# Fitting an antibody to a Burkholderiales transcriptional regulator

How does an antibody grip a surface where charged and oily side chains lie side by side? On this target, a transcriptional regulator from Burkholderiales (possibly one domain of it), the site mixes glutamates and arginines with nonpolar helix patches and glycine-rich loops. A binder has to cover the oily parts without stranding the charges.

The target sequence: MNEHPVEKAAALLGGYKALADRLGVSKSAVHQWKAEGRQVPPEHCPEIERLTLGAVRCEELNDKVDWAFVRRAGGQIPPCDEESVGGVPSPPK

The starting antibody Fv: VH: QVQLKQSGAELMKPGASVKISCKATGYIFSFFPMEWVKQRPGHGLEWIGEILTSTGFTNYNEKFKGKATLTADTSSNTAYMQLSSLTSEDSAVYYCARLAGFYDGDEFTIRLDFWGQGTSVTVSS VL: DIQLTQSPASLSASVGETVTITCRASGNVIGLLAWYQQKQGKSPQLLVYNANRLADGVPSRFSGSGSGTQYSLKINSLQPEDFGNYYCQHFYTPTLTFGGGTKLELK

A model of the two together, with the target as the first chain:
């Protein structure tokens, strides 16, 4: 079984509407996150991880953020780094 | 360095409304929900509710529905709580606190890791 | 909603003593429980999270333990700066509730 992480999160929370409601977004936005070339916006990833008690991780949802740094630094703004985007740490290459 | 700085003490009349601010610095505001807590003199801590700073979605303690309204402004990294229809029971110190909930590689961890300094609200008779 | 019952509500102890504060949950909180210290006139500060993990900068004389519905905070070799109020809190979403608190007074 090759399950999309958004689909896994929705299943754990009782469906797409339940997930969307808990995040404060539309059901259609949640479905669109599964589209080819799309990822969950970074700002929603921590809440999905929280709601699933870590069963679905930020790294599965969005690969444009250095989540290991976010966890270790407590979300502190990273040092000036050319790979950072908008104050959000970028993952190592 | 993470800081939560709350607005100053308020002296209010019964029936009025007050809006308390909590300005966050030193971290990515939209990644962390904000919690609000009430403490009356001689009483313990009481959870009011939380706001998802990413979407503005709120969860309230049922006791505070209709009393407290939580909002957030991502452009200024500031969370707000409005208390309406003030009575003497609303006289308290109010805290904002950041919720951090992440998998750390071994287990899911969760805590209120940073707290504001508190805002005293006094409702006169 | 899950209720947290702390005991004792207050206690007095001397410097150098060891004390234990308990927190009983009305339902299983699966170890998602934190302890906070609040000194007179200050905001609460995190001591322990996930039942047994010390927050950064917390002295090793503090320790947390427990699982399921029963949790404890232990303070070894009390220091003068340890007096104040202690609160437990669970994170079994969507609600967060605090215990009633324990006032620790030094003799």
């Amino acid at each position: 079984m090759n399950e999309h992480p958004v689909e896994k999160a929705a299943a754990l929370l009782g469906g797409y509407k339940a997930l969307a409601d808990r995040l404060g977004v539309s059901k259609s936005a949640v479905h669109q996150w599964k589209a080819e070339g799309r990822q969950v916006p970074p700002e929603h990833c921590p809440e999905i991880e929280r709601l699933t008690l870590g069963a679905v991780r930020c790294e599965e949802l969005n690969d444009k953020v250095d989540w290991a740094f976010v966890r270790r630094a407590g979300g502190q703004i990273p040092p000036c780094d050319e790979e950072s985007v908008g104050g959000v740490p970028s993952p190592p290459k | 360095q993470v800081q939560l700085k709350q607005s100053g003490a308020e002296l209010m009349k019964p029936g009025a409304s007050v809006k308390i601010s909590c300005k966050a610095t030193g971290y990515i505001f939209s990644f962390f929900p904000m919690e609000w807590v009430k403490q009356r003199p001689g009483h313990g801590l009481e959870w009011i509710g939380e706001i998802l700073t990413s979407t503005g979605f709120t969860n309230y303690n049922e006791k505070f529905k209709g009393k407290a309204t939580l909002t957030a402004d991502t452009s200024s990294n500031t969370a707000y709580m409005q208390l309406s229809s003030l009575t003497s029971e609303d006289s308290a110190v109010y805290y904002c606190a950041r919720l951090a909930g992440f998998y750390d590689g071994d287990e899911f961890t969760i805590r209120l890791d940073f707290w504001g300094q508190g805002t005293s609200v006094t409702v006169s008779s | 909603d899950i209720q947290l019952t702390q005991s004792p509500a207050s206690l007095s102890a001397s410097v150098g003593e060891t004390v234990t504060i308990t927190c009983r949950a009305s339902g299983n909180v699966i170890g998602l429980l934190a302890w906070y210290q609040q000194k007179q006139g200050k905001s609460p500060q995190l001591l322990v999270y996930n039942a047994n993990r010390l927050a950064d900068g917390v002295p090793s004389r503090f320790s947390g333990s427990g699982s399921g519905t029963q949790y404890s905070l232990k303070i070894n070799s009390l220091q003068p700066e340890d007096f104040g109020n202690y609160y437990c809190q669970h994170f079994y979403t969507p609600t967060l509730t605090f215990g009633g608190g324990t006032k620790l007074e030094l003799k």

All structures and outcomes here are computed from a modelled interface, and none is measured. Numbering is sequential along each chain. Antibody residues carry VH or VL, and unmarked residues are the target's. Each candidate is built on and compared with the baseline, the best design up to that point.

## CDR-H1, CDR-L1 and CDR-H2

VH Phe31 in CDR-H1 rests against Pro42, Glu43, Pro46, Trp67 and Val70. Can leucine do the same job, in VH F31L? Predicted binding is much weaker, and the model cannot place the antibody reliably. This largely nonpolar patch probably needs the broad face of a ring.

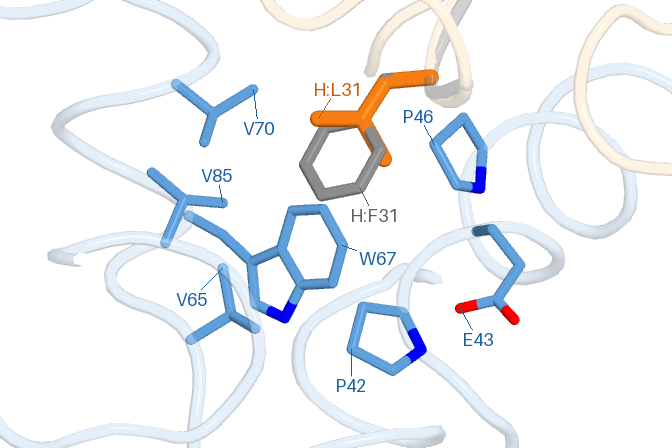
VH F31L near Pro42, Pro46, Trp67 and Val70, with the old side chain gray, the new one orange and target residues blue. Throughout, dashed lines are the polar contacts of just the one model drawn; the text goes by what most predictions agree on, which may be fewer bonds.

VL Ile30 in CDR-L1 only grazes Leu53. What happens with VL I30R? The candidate underperforms badly in silico. The arginine finds no lasting partner, while VH Thr55 gains contact with Leu23 and VH Phe108 with Glu49. These changes do not explain so large a loss.

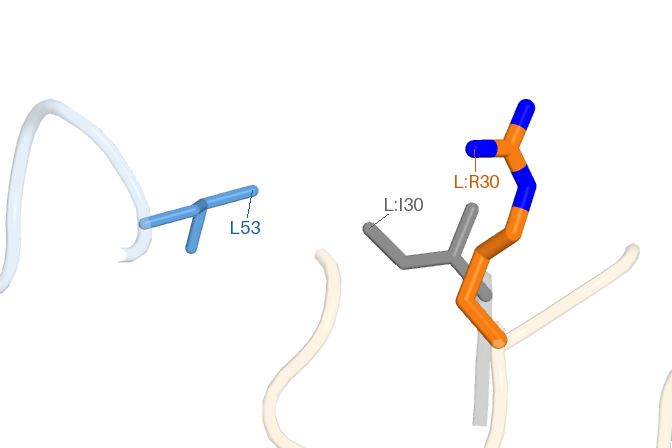
VL I30R beside Leu53.

In CDR-H2, VH Leu52 lies against Leu23 and Glu47. How does the unbranched chain of VH L52M compare? It is predicted to weaken binding. Methionine keeps Glu47 but loses Leu23, and VH Thr55 loses Gly24, suggesting that leucine's shape helps seat the loop.

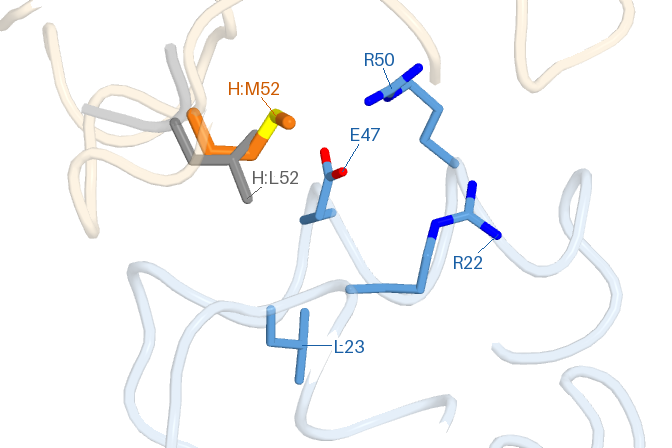
VH L52M with Arg22, Leu23, Glu47 and Arg50.

VH Gly26 forms a backbone-to-backbone hydrogen bond with Ile77, VH Ile28 brushes Gly75 and Pro89, and VL Ile30 skims Leu53. What do VH G26K, VH I28G and VL I30L do together? The modelled interaction gets far weaker, with no dependable binding geometry. Moving a glycine may reshape CDR-H1, but no single mutation can be blamed.

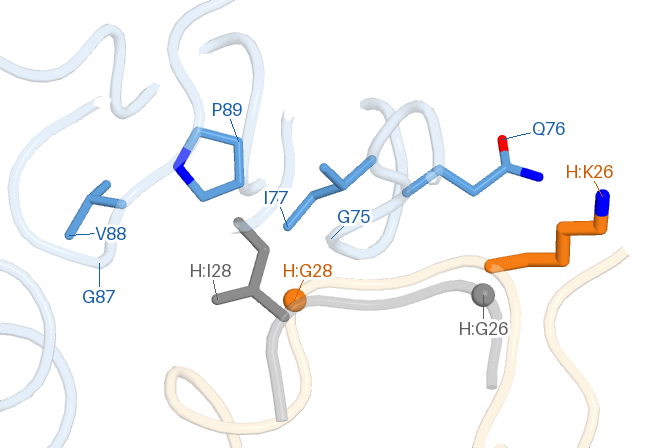
VH I28G and G26K near Gly75, Gln76, Ile77 and Pro89.

## CDR-H3 and CDR-H2

VH Tyr103 in CDR-H3 hydrogen-bonds to Glu49 and Arg71 through its backbone, and both leans on and hydrogen-bonds to Arg57. What follows when VH Y103F removes its hydroxyl? The mutation is predicted to be strongly deleterious, and the complex becomes too uncertain to read. A wholly nonpolar ring may sit poorly among these charges, though that does not establish that the hydroxyl's bond is needed.

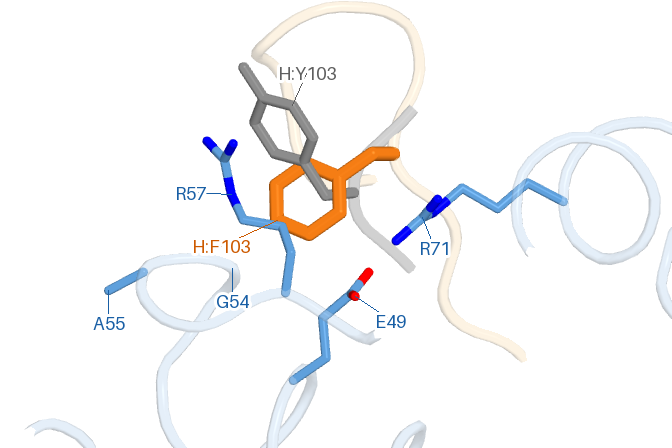
VH Y103F, laid onto the earlier design's pose, with Glu49, Arg57 and Arg71.

VH Thr55 hydrogen-bonds to the backbone of Leu23 and touches Gly24. What does trimming a methyl group with VH T55S do? This candidate outperforms in silico and becomes the baseline. Serine keeps both interactions, so the contacts do not explain the gain. A smaller hydroxyl-bearing residue may simply fit more easily against the target's backbone.

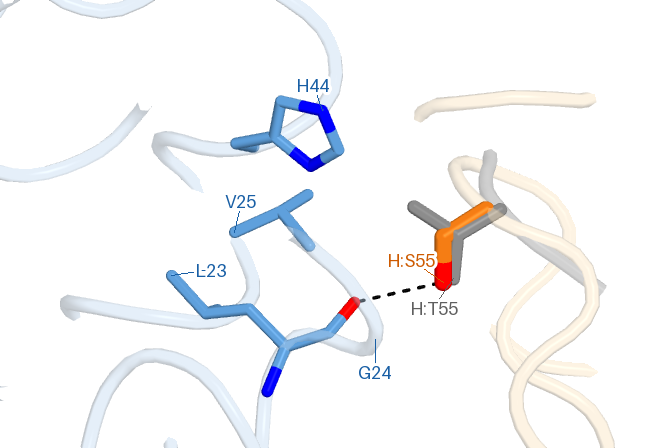
VH T55S beside Leu23 and Gly24.

In this baseline, VH Tyr103 still bonds to Glu49 and Arg71 through its backbone and leans on Arg57. What about the short, branched side chain of VH Y103V? Predicted binding is stronger, and valine is carried forward. The backbone bonds survive, and valine nestles against Glu49, Gly54 and Arg57. Neither ring nor hydroxyl is required here, and a compact side chain seems to fit better.

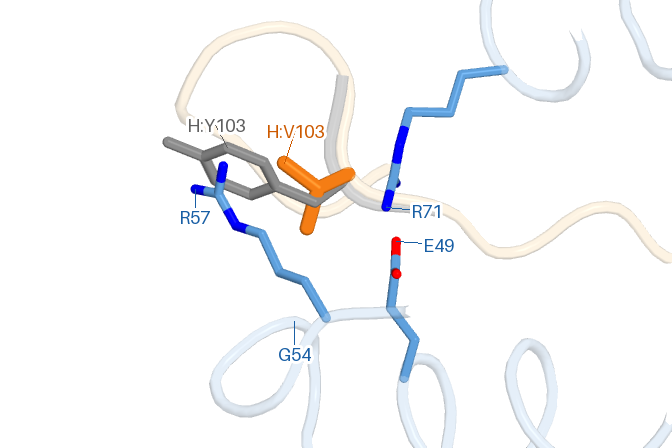
VH Y103V with Glu49, Gly54, Arg57 and Arg71.

VH Phe57 in CDR-H2 covers Arg22 and Gly24. Could the polar amide of VH F57Q serve? The modelled interaction gets much weaker, and no trustworthy arrangement emerges. A flat ring can lie over a glycine and an arginine's aliphatic stem, which flexible glutamine probably does poorly.

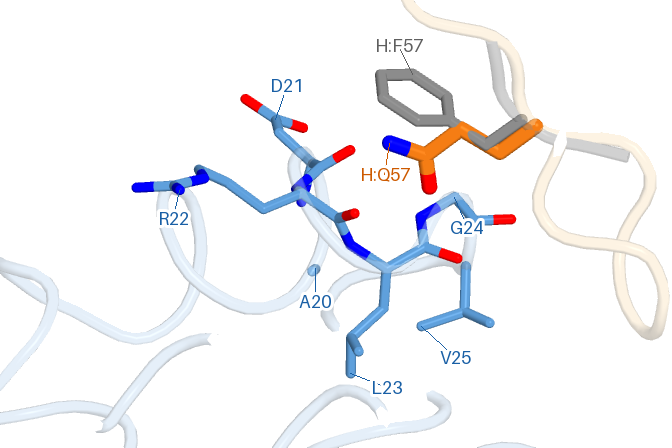
VH F57Q, laid onto the earlier design's pose, near Asp21, Arg22 and Gly24.

Would VH Leu52, against Leu23 and Glu47, profit from a ring, as in VH L52F? The candidate falls far behind in silico. Phenylalanine touches Glu47, Arg50 and Leu51 but leaves Leu23. VH Ser54 gains hydrogen bonds to Glu47 and the Glu43 backbone, yet VH Ser55 trades its bond to Leu23 for simple contact, and both it and VH Phe57 lose Gly24. The ring appears to pry the loop from its seat, at a cost the new bonds do not repay.

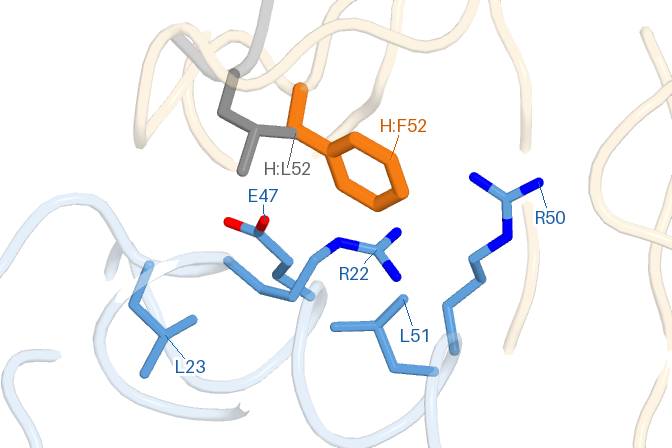
VH L52F with Leu23, Glu47, Arg50 and Leu51.

VH Val103 bonds to Glu49 and Arg71 and touches Gly54 and Arg57. VH Gly105 just reaches Arg57, and VL Pro94 in CDR-L3 has no consistent partner. How do VH V103E, VH G105N and VL P94A fare together? The set is predicted to be deleterious. The glutamate only grazes Arg71, without the backbone bonds, while the asparagine brushes Arg57 and the alanine Arg22. Nearby arginines do not guarantee a salt bridge, and Glu49 may repel the new acid, although the mutations cannot be judged separately.

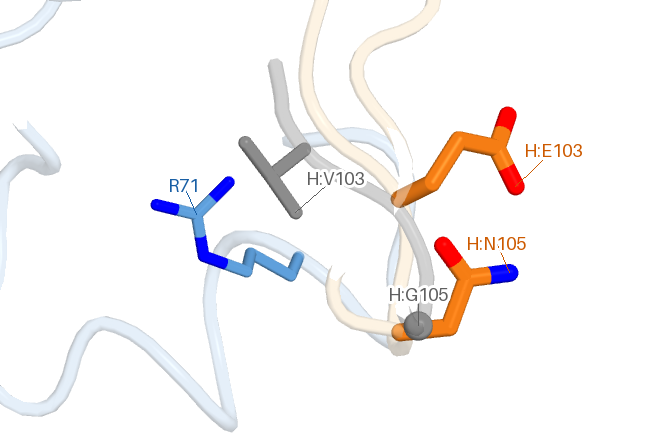
VH V103E and G105N near Arg71, with the old binder laid onto the new pose.

What if VH F57G removes the side chain covering Arg22 and Gly24 altogether? Predicted binding is weaker. Glycine retains only a faint touch on Gly24, and VH Ile28 loses Pro89. Lost ring coverage is the likely cost, though the contacts do not reveal why glycine is less damaging than glutamine.

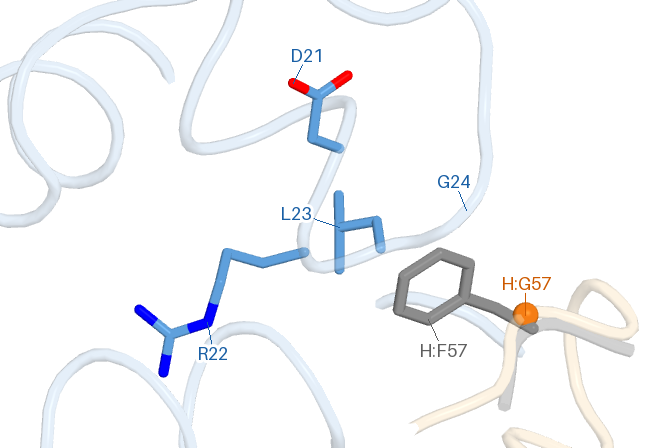
VH F57G near Arg22 and Gly24.

VH Phe102 sits against Pro46, Cys58, Val70 and Arg71, while VH Ser55 holds Leu23 and Gly24, and VH Val103 engages Glu49, Gly54, Arg57 and Arg71. What comes of combining VH F102M with the reversions VH S55T and V103Y? The candidate underperforms by a wide margin in silico. The restored residues keep their positions' contacts, but methionine misses Cys58. VH Phe32 also loses Gly75, while VH Phe108 gains Glu49. Since both reversions undo predicted gains, methionine's own effect is unclear.

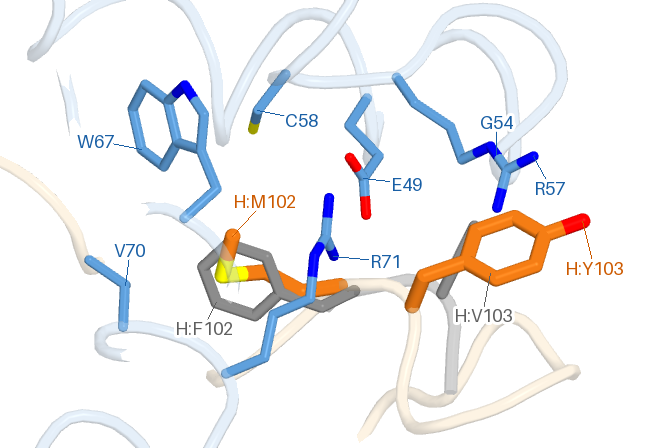
VH V103Y and F102M with Glu49, Arg57, Cys58, Val70 and Arg71.

## Around Glu47, Arg50 and Leu53

VH Pro33 in CDR-H1 lightly touches Glu47 and Arg50. Does VH P33V change anything? It is predicted to weaken binding, although valine makes the same faint contacts. The cause is not visible at the interface, and may be the loss of proline's restraint on the backbone.

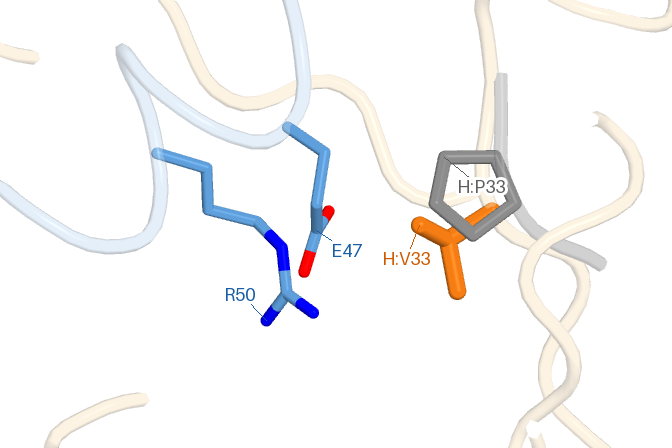
VH P33V beside Glu47 and Arg50.

How does tryptophan behave against Leu23 and Glu47, in VH L52W? Predicted binding is far weaker. The indole meets Glu47 and Arg50 but not Leu23, and the antibody shifts on the target. VH Ser55 loses Gly24 and its bond to Leu23, and VH Ile28 loses Pro89. The ring is probably too bulky for this spot.

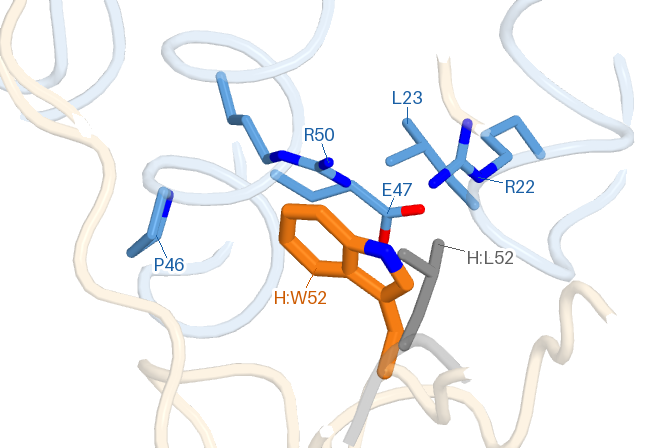
VH L52W with Leu23, Glu47 and Arg50.

Since VH Leu52 touches acidic Glu47 as well as Leu23, might the smaller, polar ring of VH L52H suit it? The modelled interaction gets weaker. Histidine does hydrogen-bond to Glu47, but it lets go of Leu23, and VH Ser55 loses Gly24. Every replacement here sacrifices those same contacts, which suggests that they matter more than an added polar bond.

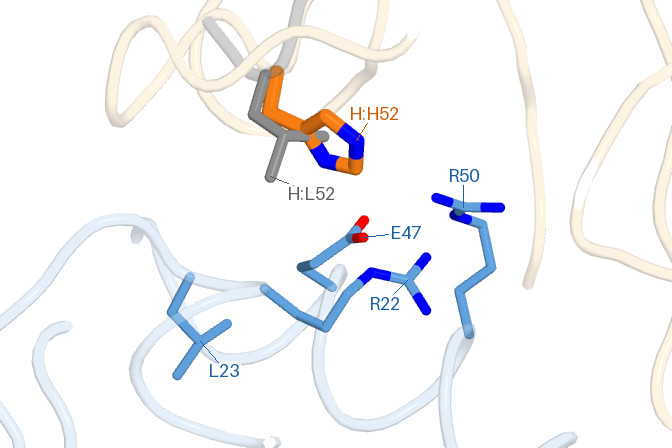
VH L52H with Leu23, Glu47 and Arg50.

VH Asp104 in CDR-H3 and VL Ala51 in CDR-L2 have no regular target partner, and VL Leu32 in CDR-L1 only skims Leu53. What is the effect of VH D104L, VL L32Y and VL A51T? The combination is predicted to be beneficial and becomes the baseline. The leucine lies against Arg71 and the tyrosine against Leu53, while the threonine stays out of contact. VH Ile28 gains a backbone-to-backbone bond with Gly75 but loses Pro89, and VH Val103 no longer packs against Glu49. Extra nonpolar coverage plausibly helps, but the credit belongs to the set.

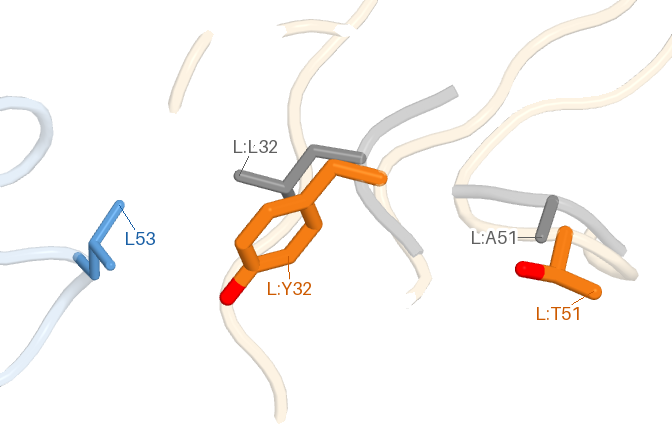
VL L32Y and A51T, with Leu53 shown.

VH Phe108 in CDR-H3 spans Arg50, Leu53 and Gly54. Is the smaller side chain of VH F108T enough? The candidate underperforms in silico, so the baseline stands. Threonine makes no sustained contact, VH Val103 loses Gly54, and VH Leu104 loses Arg71. The ring probably both covers the helix end and supports the rest of its loop.

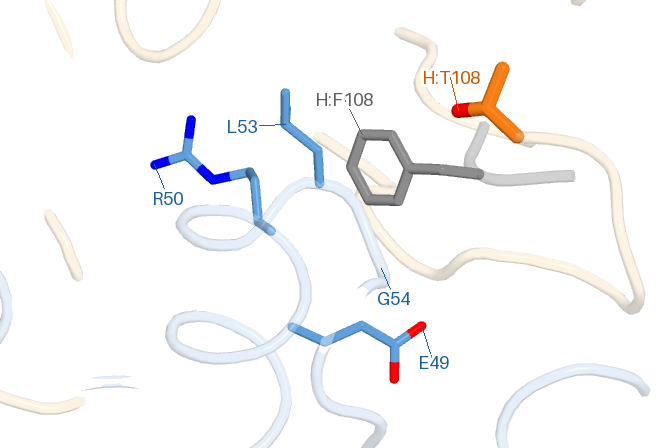
VH F108T near Arg50, Leu53 and Gly54.

## The whole interface

The best design overall carries VH T55S, Y103V and D104L with VL L32Y and A51T. Its predicted binding is far stronger than that of the starting antibody, and its interface is modelled with confidence.

Its sequence: VH: QVQLKQSGAELMKPGASVKISCKATGYIFSFFPMEWVKQRPGHGLEWIGEILTSSGFTNYNEKFKGKATLTADTSSNTAYMQLSSLTSEDSAVYYCARLAGFVLGDEFTIRLDFWGQGTSVTVSS VL: DIQLTQSPASLSASVGETVTITCRASGNVIGYLAWYQQKQGKSPQLLVYNTNRLADGVPSRFSGSGSGTQYSLKINSLQPEDFGNYYCQHFYTPTLTFGGGTKLELK

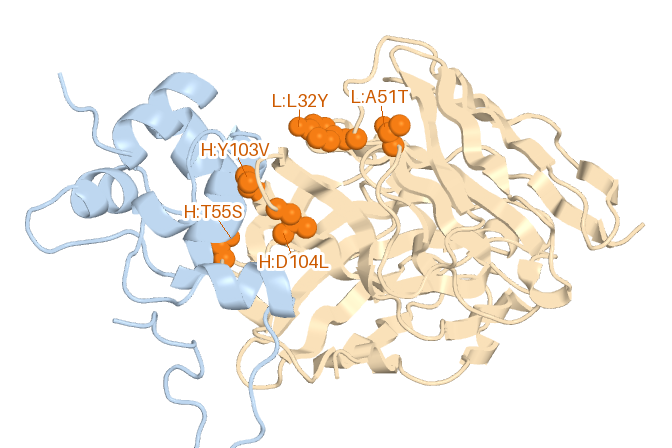
The whole final complex, with the target pale blue, the binder pale orange and side chains that differ from the start as orange spheres.

What does this target want from a binder? The predictions favor an interface carried mainly by VH, with aromatic rings at VH 31 on the Pro42, Pro46, Trp67 and Val70 patch, at VH 57 over Arg22 and Gly24, and at VH 108 across Arg50, Leu53 and Gly54. They favor leucine at VH 52 against Leu23, serine at VH 55 bonding to that residue's backbone, and proline at VH 33. At VH 103 they favor compact valine, with its backbone bonded to Glu49 and Arg71.

VH Leu104 on Arg71 and VL Tyr32 on Leu53 are supported only as a set with VL Thr51. VH Phe102 on Pro46 and Val70, the salt bridge from VH Glu50 to Arg50, and the bond from VH Arg98 to the Gly74 backbone all persist, but are never tested alone.

The predictions argue against removing the rings at VH 31, 57 and 108, placing a ring or methionine at VH 52, and using phenylalanine at VH 103 or arginine at VL 30. Even on this charged surface, they favor close fit and intact backbone hydrogen bonds over added polar side chains.